The target is a DUF429 domain-containing protein from Thermodesulfobacteriota.

Target sequence: MFYFLGIDIAGSKNTWVIALKNEDKILKLCPLLSLETPSFPSYIEDFSLIINFCKKNKVLAVSIDAPLSFSFKDKKGLRISDKALKELLPKKARSWVVSYHTLMAVPIRALLLSEALSPFCGTIIETHPRASFYFCLPENKKELAFIYKKSLPEDEKNFLIEWLKEKFNLSIDFEFNLTEGILDAIMCALACYFYHRMPEKLIFLPGEEALKGFGPFVVISF

Starting binder sequence: MHRFAREPRHYRLLVSVMRHAYGAKSDRQAERILERLYRWYKRNHHRHHDYHRRRRAFKRYFKRVLREELGINNDRVDDMADVLMYLFKRQ

Computed backbone of the complex, before any changes:
Amino acid sequence: MFYFLGIDIAGSKNTWVIALKNEDKILKLCPLLSLETPSFPSYIEDFSLIINFCKKNKVLAVSIDAPLSFSFKDKKGLRISDKALKELLPKKARSWVVSYHTLMAVPIRALLLSEALSPFCGTIIETHPRASFYFCLPENKKELAFIYKKSLPEDEKNFLIEWLKEKFNLSIDFEFNLTEGILDAIMCALACYFYHRMPEKLIFLPGEEALKGFGPFVVISF
Amino acid sequence: MHRFAREPRHYRLLVSVMRHAYGAKSDRQAERILERLYRWYKRNHHRHHDYHRRRRAFKRYFKRVLREELGINNDRVDDMADVLMYLFKRQ
Repeated sequence: MFYFLGIDIAGSKNTWVIALKNEDKILKLCPLLSLETPSFPSYIEDFSLIINFCKKNKVLAVSIDAPLSFSFKDKKGLRISDKALKELLPKKARSWVVSYHTLMAVPIRALLLSEALSPFCGTIIETHPRASFYFCLPENKKELAFIYKKSLPEDEKNFLIEWLKEKFNLSIDFEFNLTEGILDAIMCALACYFYHRMPEKLIFLPGEEALKGFGPFVVISF
Repeated sequence: MHRFAREPRHYRLLVSVMRHAYGAKSDRQAERILERLYRWYKRNHHRHHDYHRRRRAFKRYFKRVLREELGINNDRVDDMADVLMYLFKRQ
């Protein structure tokens, strides 16, 4: 029995963590109370819930929605991996990939969390859940990747829950309100599940040599 | 190693953020900002056992340093203050 964590790390008041449990051949969404709501306050000192989970459980991989490696060559803070991901996205979606300068404290928070988790979990990877979401959506539903951060109608939430079950063979046996933060964290967790189980379902983005941290940087595309 | 950063990756990243997100004009100015924040934190952190009061006081000083060094009023200090306090505590 193994776990995969997905972390949508944002500011101290808006960090979402999702655990997926892999038992036998079943991948299951976990209804952990502390993992289903924003961790408030979500500052560095309060990461203990995530760290304690990794101490008590076999966490094979953790996937974080933030830059975990850095380059100082580009004056705007764009990495080779950022530019590569922009090229894979349609022009109107390229603004989803932002520089670590724009993200300010977020990459530093993510790096500190990764360092704290690394003694207690397997692999720590970087991902971009919005890009994965876009790539994995059926063609006639791709517009959801453009609107879900602003609003998500109830019928689209129902579609997405069934889509998650069918597309990723994900077992969900409880009711919850699917928010954009939870969806992003689920997509993060799926990225590290696929990294471990079916890496052919991932796009591996090119690395930077200047300041290596954690990684690789992957997105789901199938 | 710098006196408040055991990990060079943290330090280089903080300097880069001070340079390119906050607008410090040189590595030296970015380092001076960080050093001023570190010294204030070490002198004052134990005056407040309550984390929220300590954070509020640090944020006030952080904004003052940004005004003095860079001439800016930057409201995006909340999360960076948490990061810096965490790092400074462990140095």

Every structure here, and every gain, loss or lack of change in binding, is a computational estimate rather than a measurement.

## Trial 1: position 7

The binder's loop residue E7 only grazes the target's E115. What happens when E7D shortens this acidic side chain?

The mutation is predicted to boost binding and enters the working design. D7 lies near the like-charged E115, which hardly explains a gain. Elsewhere, the binder's V17 picks up the target's M104, while the binder's Y86 loses contact with the target's E45.

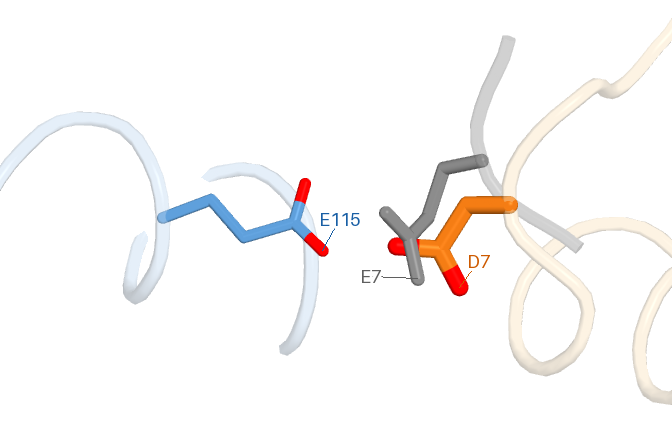
The E7D mutation beside the target's E115, with the old side chain gray, the new one orange and target residues blue. Each close-up shows one of several predicted models, with close polar atoms joined by dashes; the description keeps to bonds found in a majority of the models.

## Trial 2: positions 8, 21 and 87

In the binder's first helix, P8 has no lasting target contact and A21 rests on the target's M104. In its fourth helix, L87 brushes the target's L112. How do P8E, A21S and L87I fare together?

This variant is expected to be a stronger binder, so all three carry forward. S21 keeps M104 and hydrogen-bonds to the backbone of the target's H101, I87 settles against L112, and E8 finds no steady partner. The new bond or the closer hydrophobic fit may help, but their effects cannot be separated.

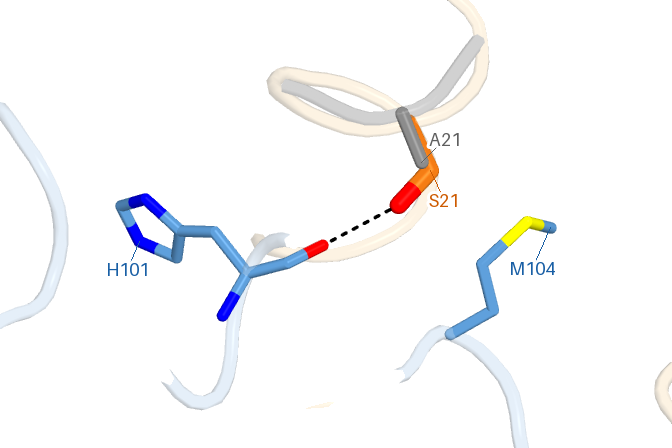
A21S with the target's H101 and M104.

## Trial 3: position 82

The binder's D82, in helix 4, lies against the target's Y43. Does the extra reach of D82E matter?

The score is about level, and the working design keeps D82. E82 hydrogen-bonds to the backbone of Y43, but an exposed bond may do little more than replace one to water.

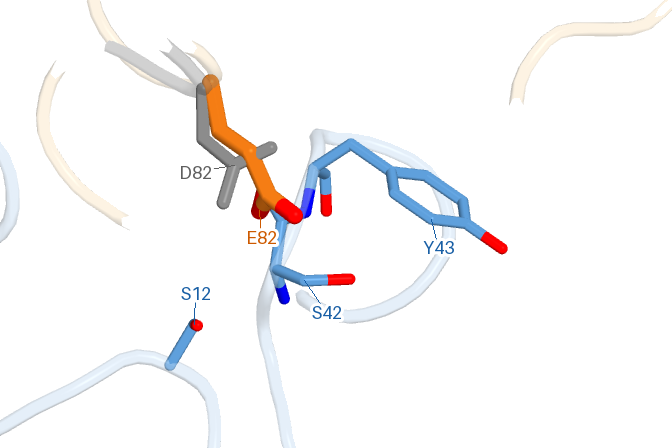
D82E near the target's S12, S42 and Y43.

## Trial 4: positions 16, 76 and 79

The binder's S16 touches the target's F72, and its loop residue R76 leans on the target's M104. Its D79, in helix 4, hydrogen-bonds to both the side chain and backbone of the target's S12. What comes of S16R, R76P and D79W?

Together they are predicted to diminish binding greatly, and none is kept. R16 retains F72 and bonds to the target's H101, while P76 leaves M104. W79 spreads over the target's A10, G11, S12, A105 and V106 but forms neither hydrogen bond. Trading those bonds for bulk is a plausible cost, though the other mutations could contribute.

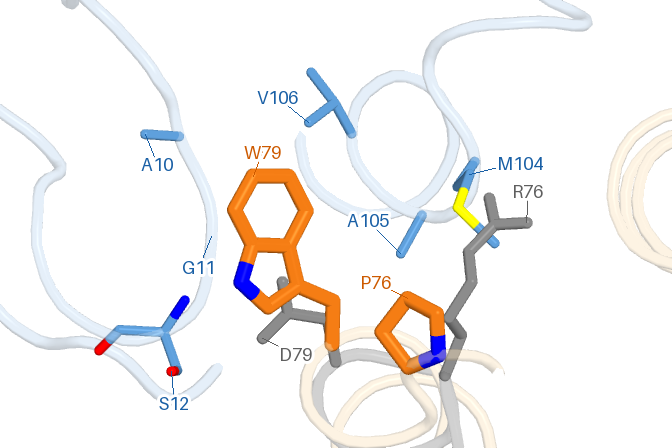
D79W and R76P with the target's A10, G11, S12, M104, A105 and V106.

## Trial 5: positions 55, 83 and 86

The binder's R55, in helix 3, makes no steady target contact. In helix 4, V83 meets the target's I108, and Y86 covers the target's I44 and L112. Where do R55M, V83L and Y86D lead?

The result is far inferior by the score and is dropped. M55 stays out of contact, L83 extends to the target's A105 and R109, and D86 retains only I44. The binder's M80 also loses I108. Leucine may crowd the helix, or aspartate may be too short and polar to cover L112.

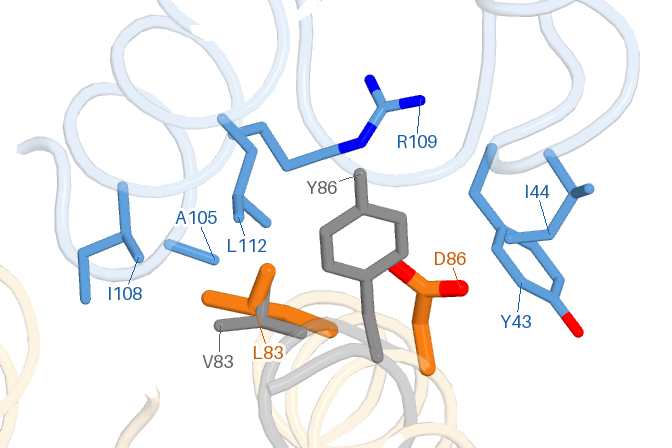
V83L and Y86D among the target's Y43, I44, A105, I108, R109 and L112.

## Trial 6: positions 22 and 79

The binder's Y22 sits against the target's M104, and its D79 holds the target's S12 through hydrogen bonds. What is the effect of Y22R with D79Y?

A weaker binder is expected, so the working design stands. R22 still touches M104. Y79 gives up S12, bonds to the target's A10 backbone and R109, and contacts its G11, A105 and V106. Both aromatics at position 79 appear in losing variants, suggesting that a small polar group suits this loop, although neither is tested alone.

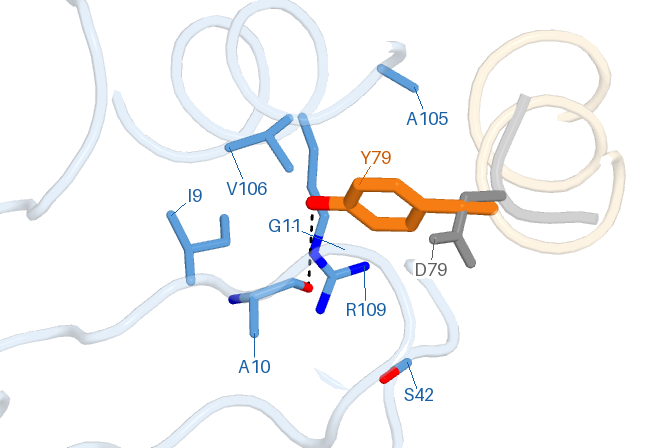
D79Y with the target's A10, G11, A105, V106 and R109.

## Trial 7: positions 12 and 21

The binder's R12 lies on the target's F72, while its S21 touches the target's M104 and bonds to the H101 backbone. Do a charge reversal, R12E, and a reversion, S21A, shift the prediction?

Predicted binding hardly moves, and neither is adopted. E12 still meets F72, so the carbon stem probably matters more than the charge. A21 keeps M104 without the hydrogen bond, which therefore looks dispensable.

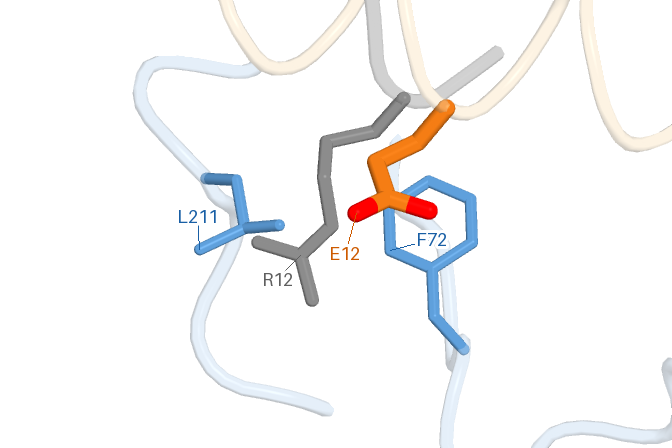
R12E near the target's F72 and L211.

## Trial 8: positions 76 and 86

The binder's R76 contacts the target's M104, and its Y86 contacts the target's I44 and L112. How does the design respond to R76G and Y86E?

It is expected to bind about as well, and the working design is unchanged. G76 loses M104, but E86 reaches both I44 and L112, and the binder's R90 gains a salt bridge to the target's E115. Position 86 apparently tolerates an acid, so charge alone is unlikely to explain trial 5.

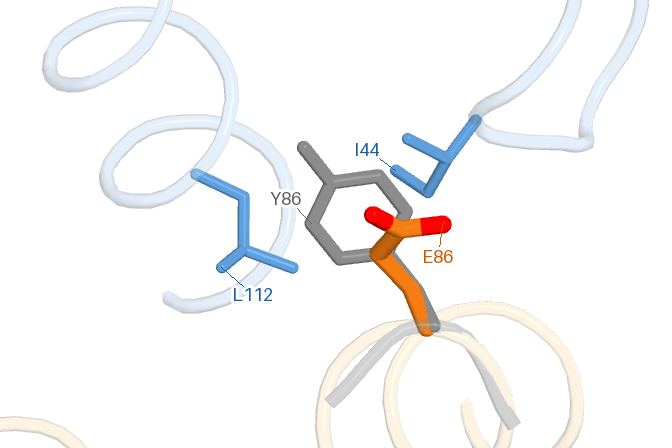
Y86E beside the target's I44 and L112.

## Trial 9: positions 9, 13 and 21

In helix 1, the binder's R9 forms a salt bridge with the target's E115 and touches its L211. The binder's L13 nestles among the target's F70, Y100 and I108, and S21 meets the target's H101 and M104. What follows from R9G, L13F and S21P?

The score calls it roughly a tie, and they are set aside. G9 makes only glancing contacts, and the binder's R6 pairs with E115 instead. F13 keeps leucine's partners and adds the target's F72, P107 and L111, while P21 rests on H101 and M104. The hydrophobic patch seems to accept a ring, though gains and losses may cancel.

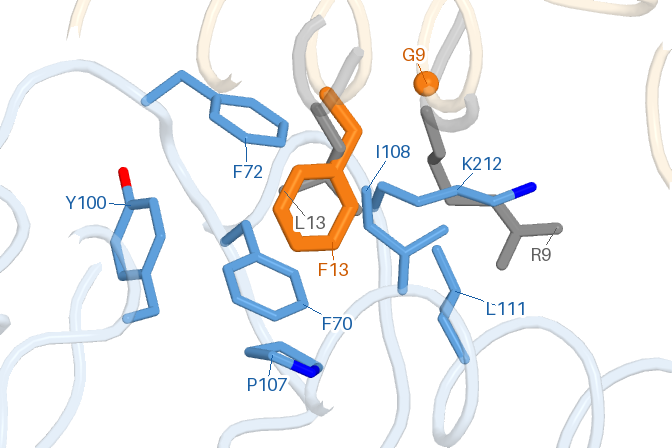
L13F and R9G with the target's F70, F72, Y100, P107, I108, L111 and K212.

## Trial 10: positions 9 and 63

The binder's R9 again starts out against the target's E115 and L211, while its K63, in helix 3, has no steady target contact. What do R9A and K63R do?

The pair is superior by the score and joins the working design. A9 tucks against the target's F72 and K212, the binder's D7 forms a salt bridge with K212, and its E8 reaches the target's L211. A small, helix-favoring residue may let this end sit closer. R63 remains off the interface, but an indirect contribution cannot be excluded.

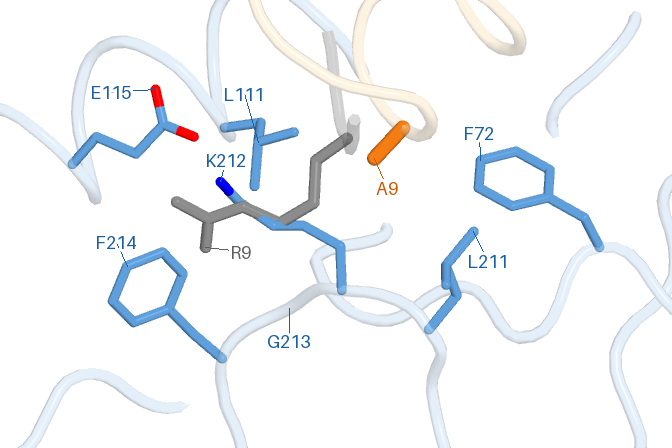
R9A near the target's F72, E115, L211 and K212.

## Trial 11: positions 82 and 83

The binder's D82 touches the target's S42 and Y43, and its V83 touches the target's I108 and R109. Does removing charge and bulk through D82Q and V83A make a difference?

No real change in binding is predicted, so D82 and V83 stay. Q82 keeps Y43 and bonds to the target's S12, while A83 only skims the target's I108 and L112. Position 83 may tolerate shrinking more readily than growing.

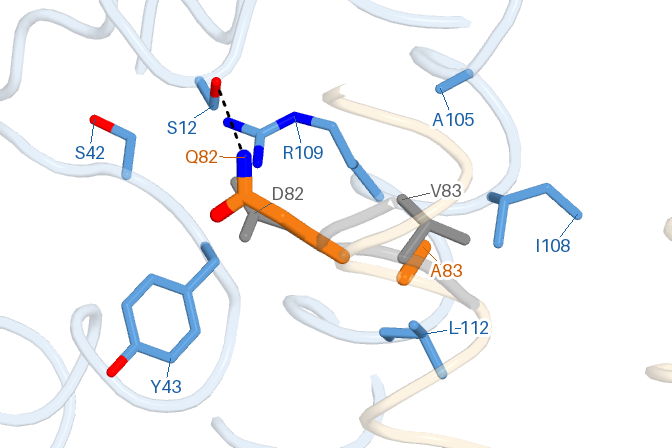
D82Q and V83A with the target's S12, S42, Y43, I108, R109 and L112.

## Trial 12: positions 7 and 12

The binder's D7 now pairs with the target's K212 while lying near its E115, and the binder's R12 rests on the target's F72. How do D7E and R12E compare?

They come out about even by the score and are not retained. E7 scarcely reaches K212, and E12 again keeps F72. The salt bridge seems inessential, and the early advantage of D7 may depend on its surroundings.

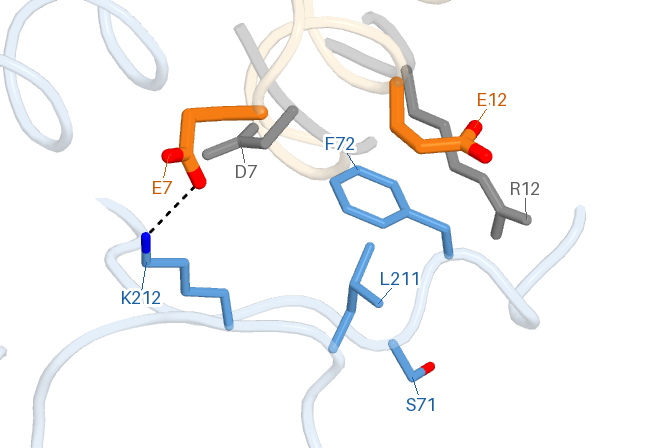
R12E and D7E near the target's F72, L211 and K212.

## Trial 13: positions 6 and 86

The binder's loop residue R6 pairs with the target's E115 but also sits near its positively charged K212. The binder's Y86 spans the target's I44, E45 and L112. What results from R6D and Y86H?

An equally strong binder is expected, more or less, and the working design holds. D6 disengages, shedding an attraction and a repulsion that may offset each other. H86 still covers I44 and L112, as tyrosine and glutamate do.

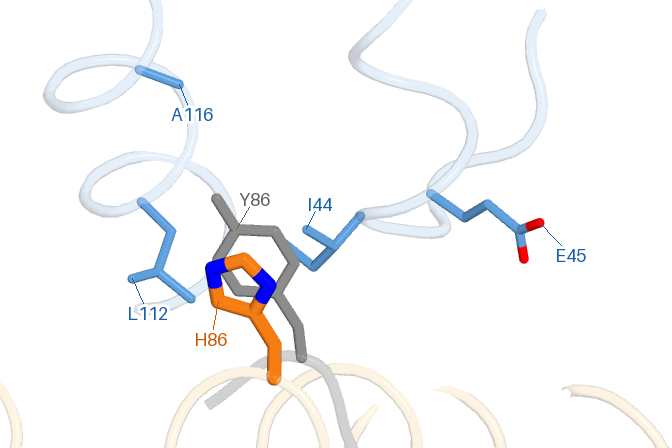
Y86H with the target's I44, E45 and L112.

## Trial 14: position 13

The binder's L13 fits among the target's F70, F72, Y100 and I108. What happens with its isomer, in L13I?

This single mutation is predicted to diminish binding sharply and is discarded. I13 keeps F70 and I108 but loses F72 and Y100, and the binder's H10 and I87 both slip off I108. Isoleucine branches next to the backbone, which probably fits this patch less well than leucine or phenylalanine, both of which carry their bulk farther out.

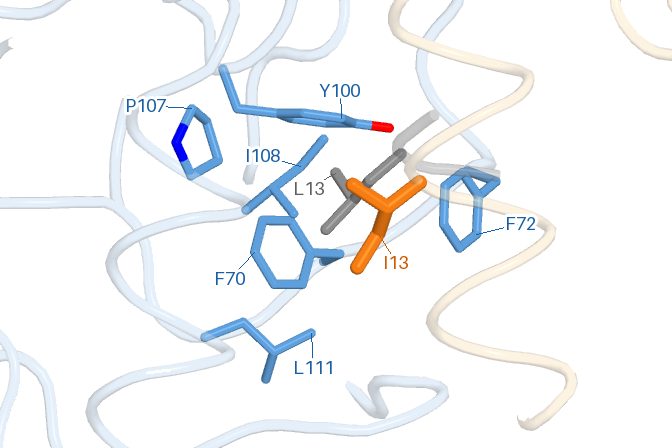
L13I among the target's F70, F72, Y100 and I108.

## Trial 15: position 51

The binder's Y51, in helix 3, leans on the target's Y43. Does the smaller ring of Y51H change anything?

Predicted binding stays much the same, and Y51 remains. H51 leaves Y43 and just grazes the target's E45, suggesting that this outlying aromatic contact contributes little.

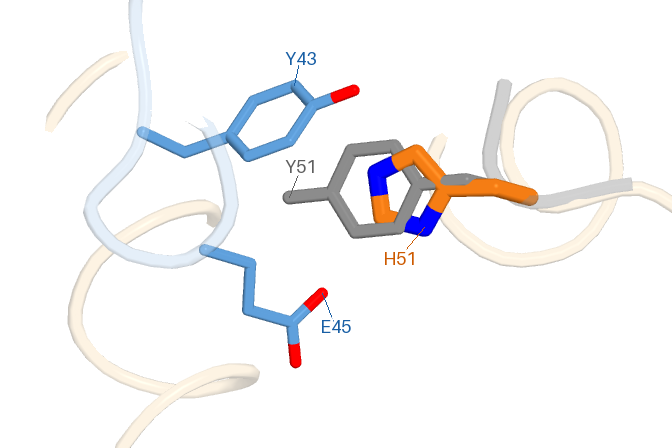
Y51H near the target's Y43 and E45.

## What the target wants

The best design is the one from trial 10, carrying E7D, P8E, R9A, A21S, K63R and L87I. It is expected to be a much stronger binder than the start, and its modelled interface is confident.

Final sequence: MHRFARDEAHYRLLVSVMRHSYGAKSDRQAERILERLYRWYKRNHHRHHDYHRRRRAFKRYFRRVLREELGINNDRVDDMADVLMYIFKRQ

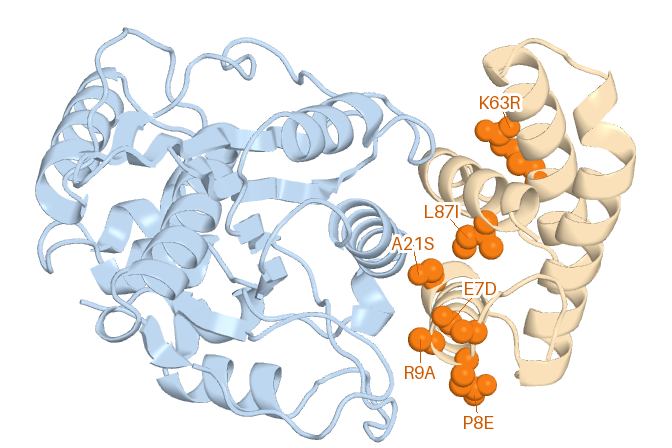
The final complex, with the target pale blue, the binder pale orange and side chains that differ from the start as orange spheres.

The predictions favor an interface carried by binder helices 1 and 4. The clearest preference is at binder position 13, where leucine, or perhaps phenylalanine, fills the target's patch of F70, F72, Y100 and I108. They also favor keeping the binder's D79 bonded to the target's S12 and, on evidence from combined mutations, alanine at position 9 beside the target's F72 and K212.

Along helix 4, the modelled fit suits a small hydrophobic residue at 83, a side chain at 86 that reaches the target's I44 and L112, and isoleucine at 87. Binder positions 6, 12, 21, 51 and 82 appear permissive, and individual surface salt bridges and added hydrogen bonds seem to count for little.

Above all, the predictions favor avoiding isoleucine at 13. Less certainly, they also argue against large aromatics at 79 and against combining leucine at 83 with aspartate at 86.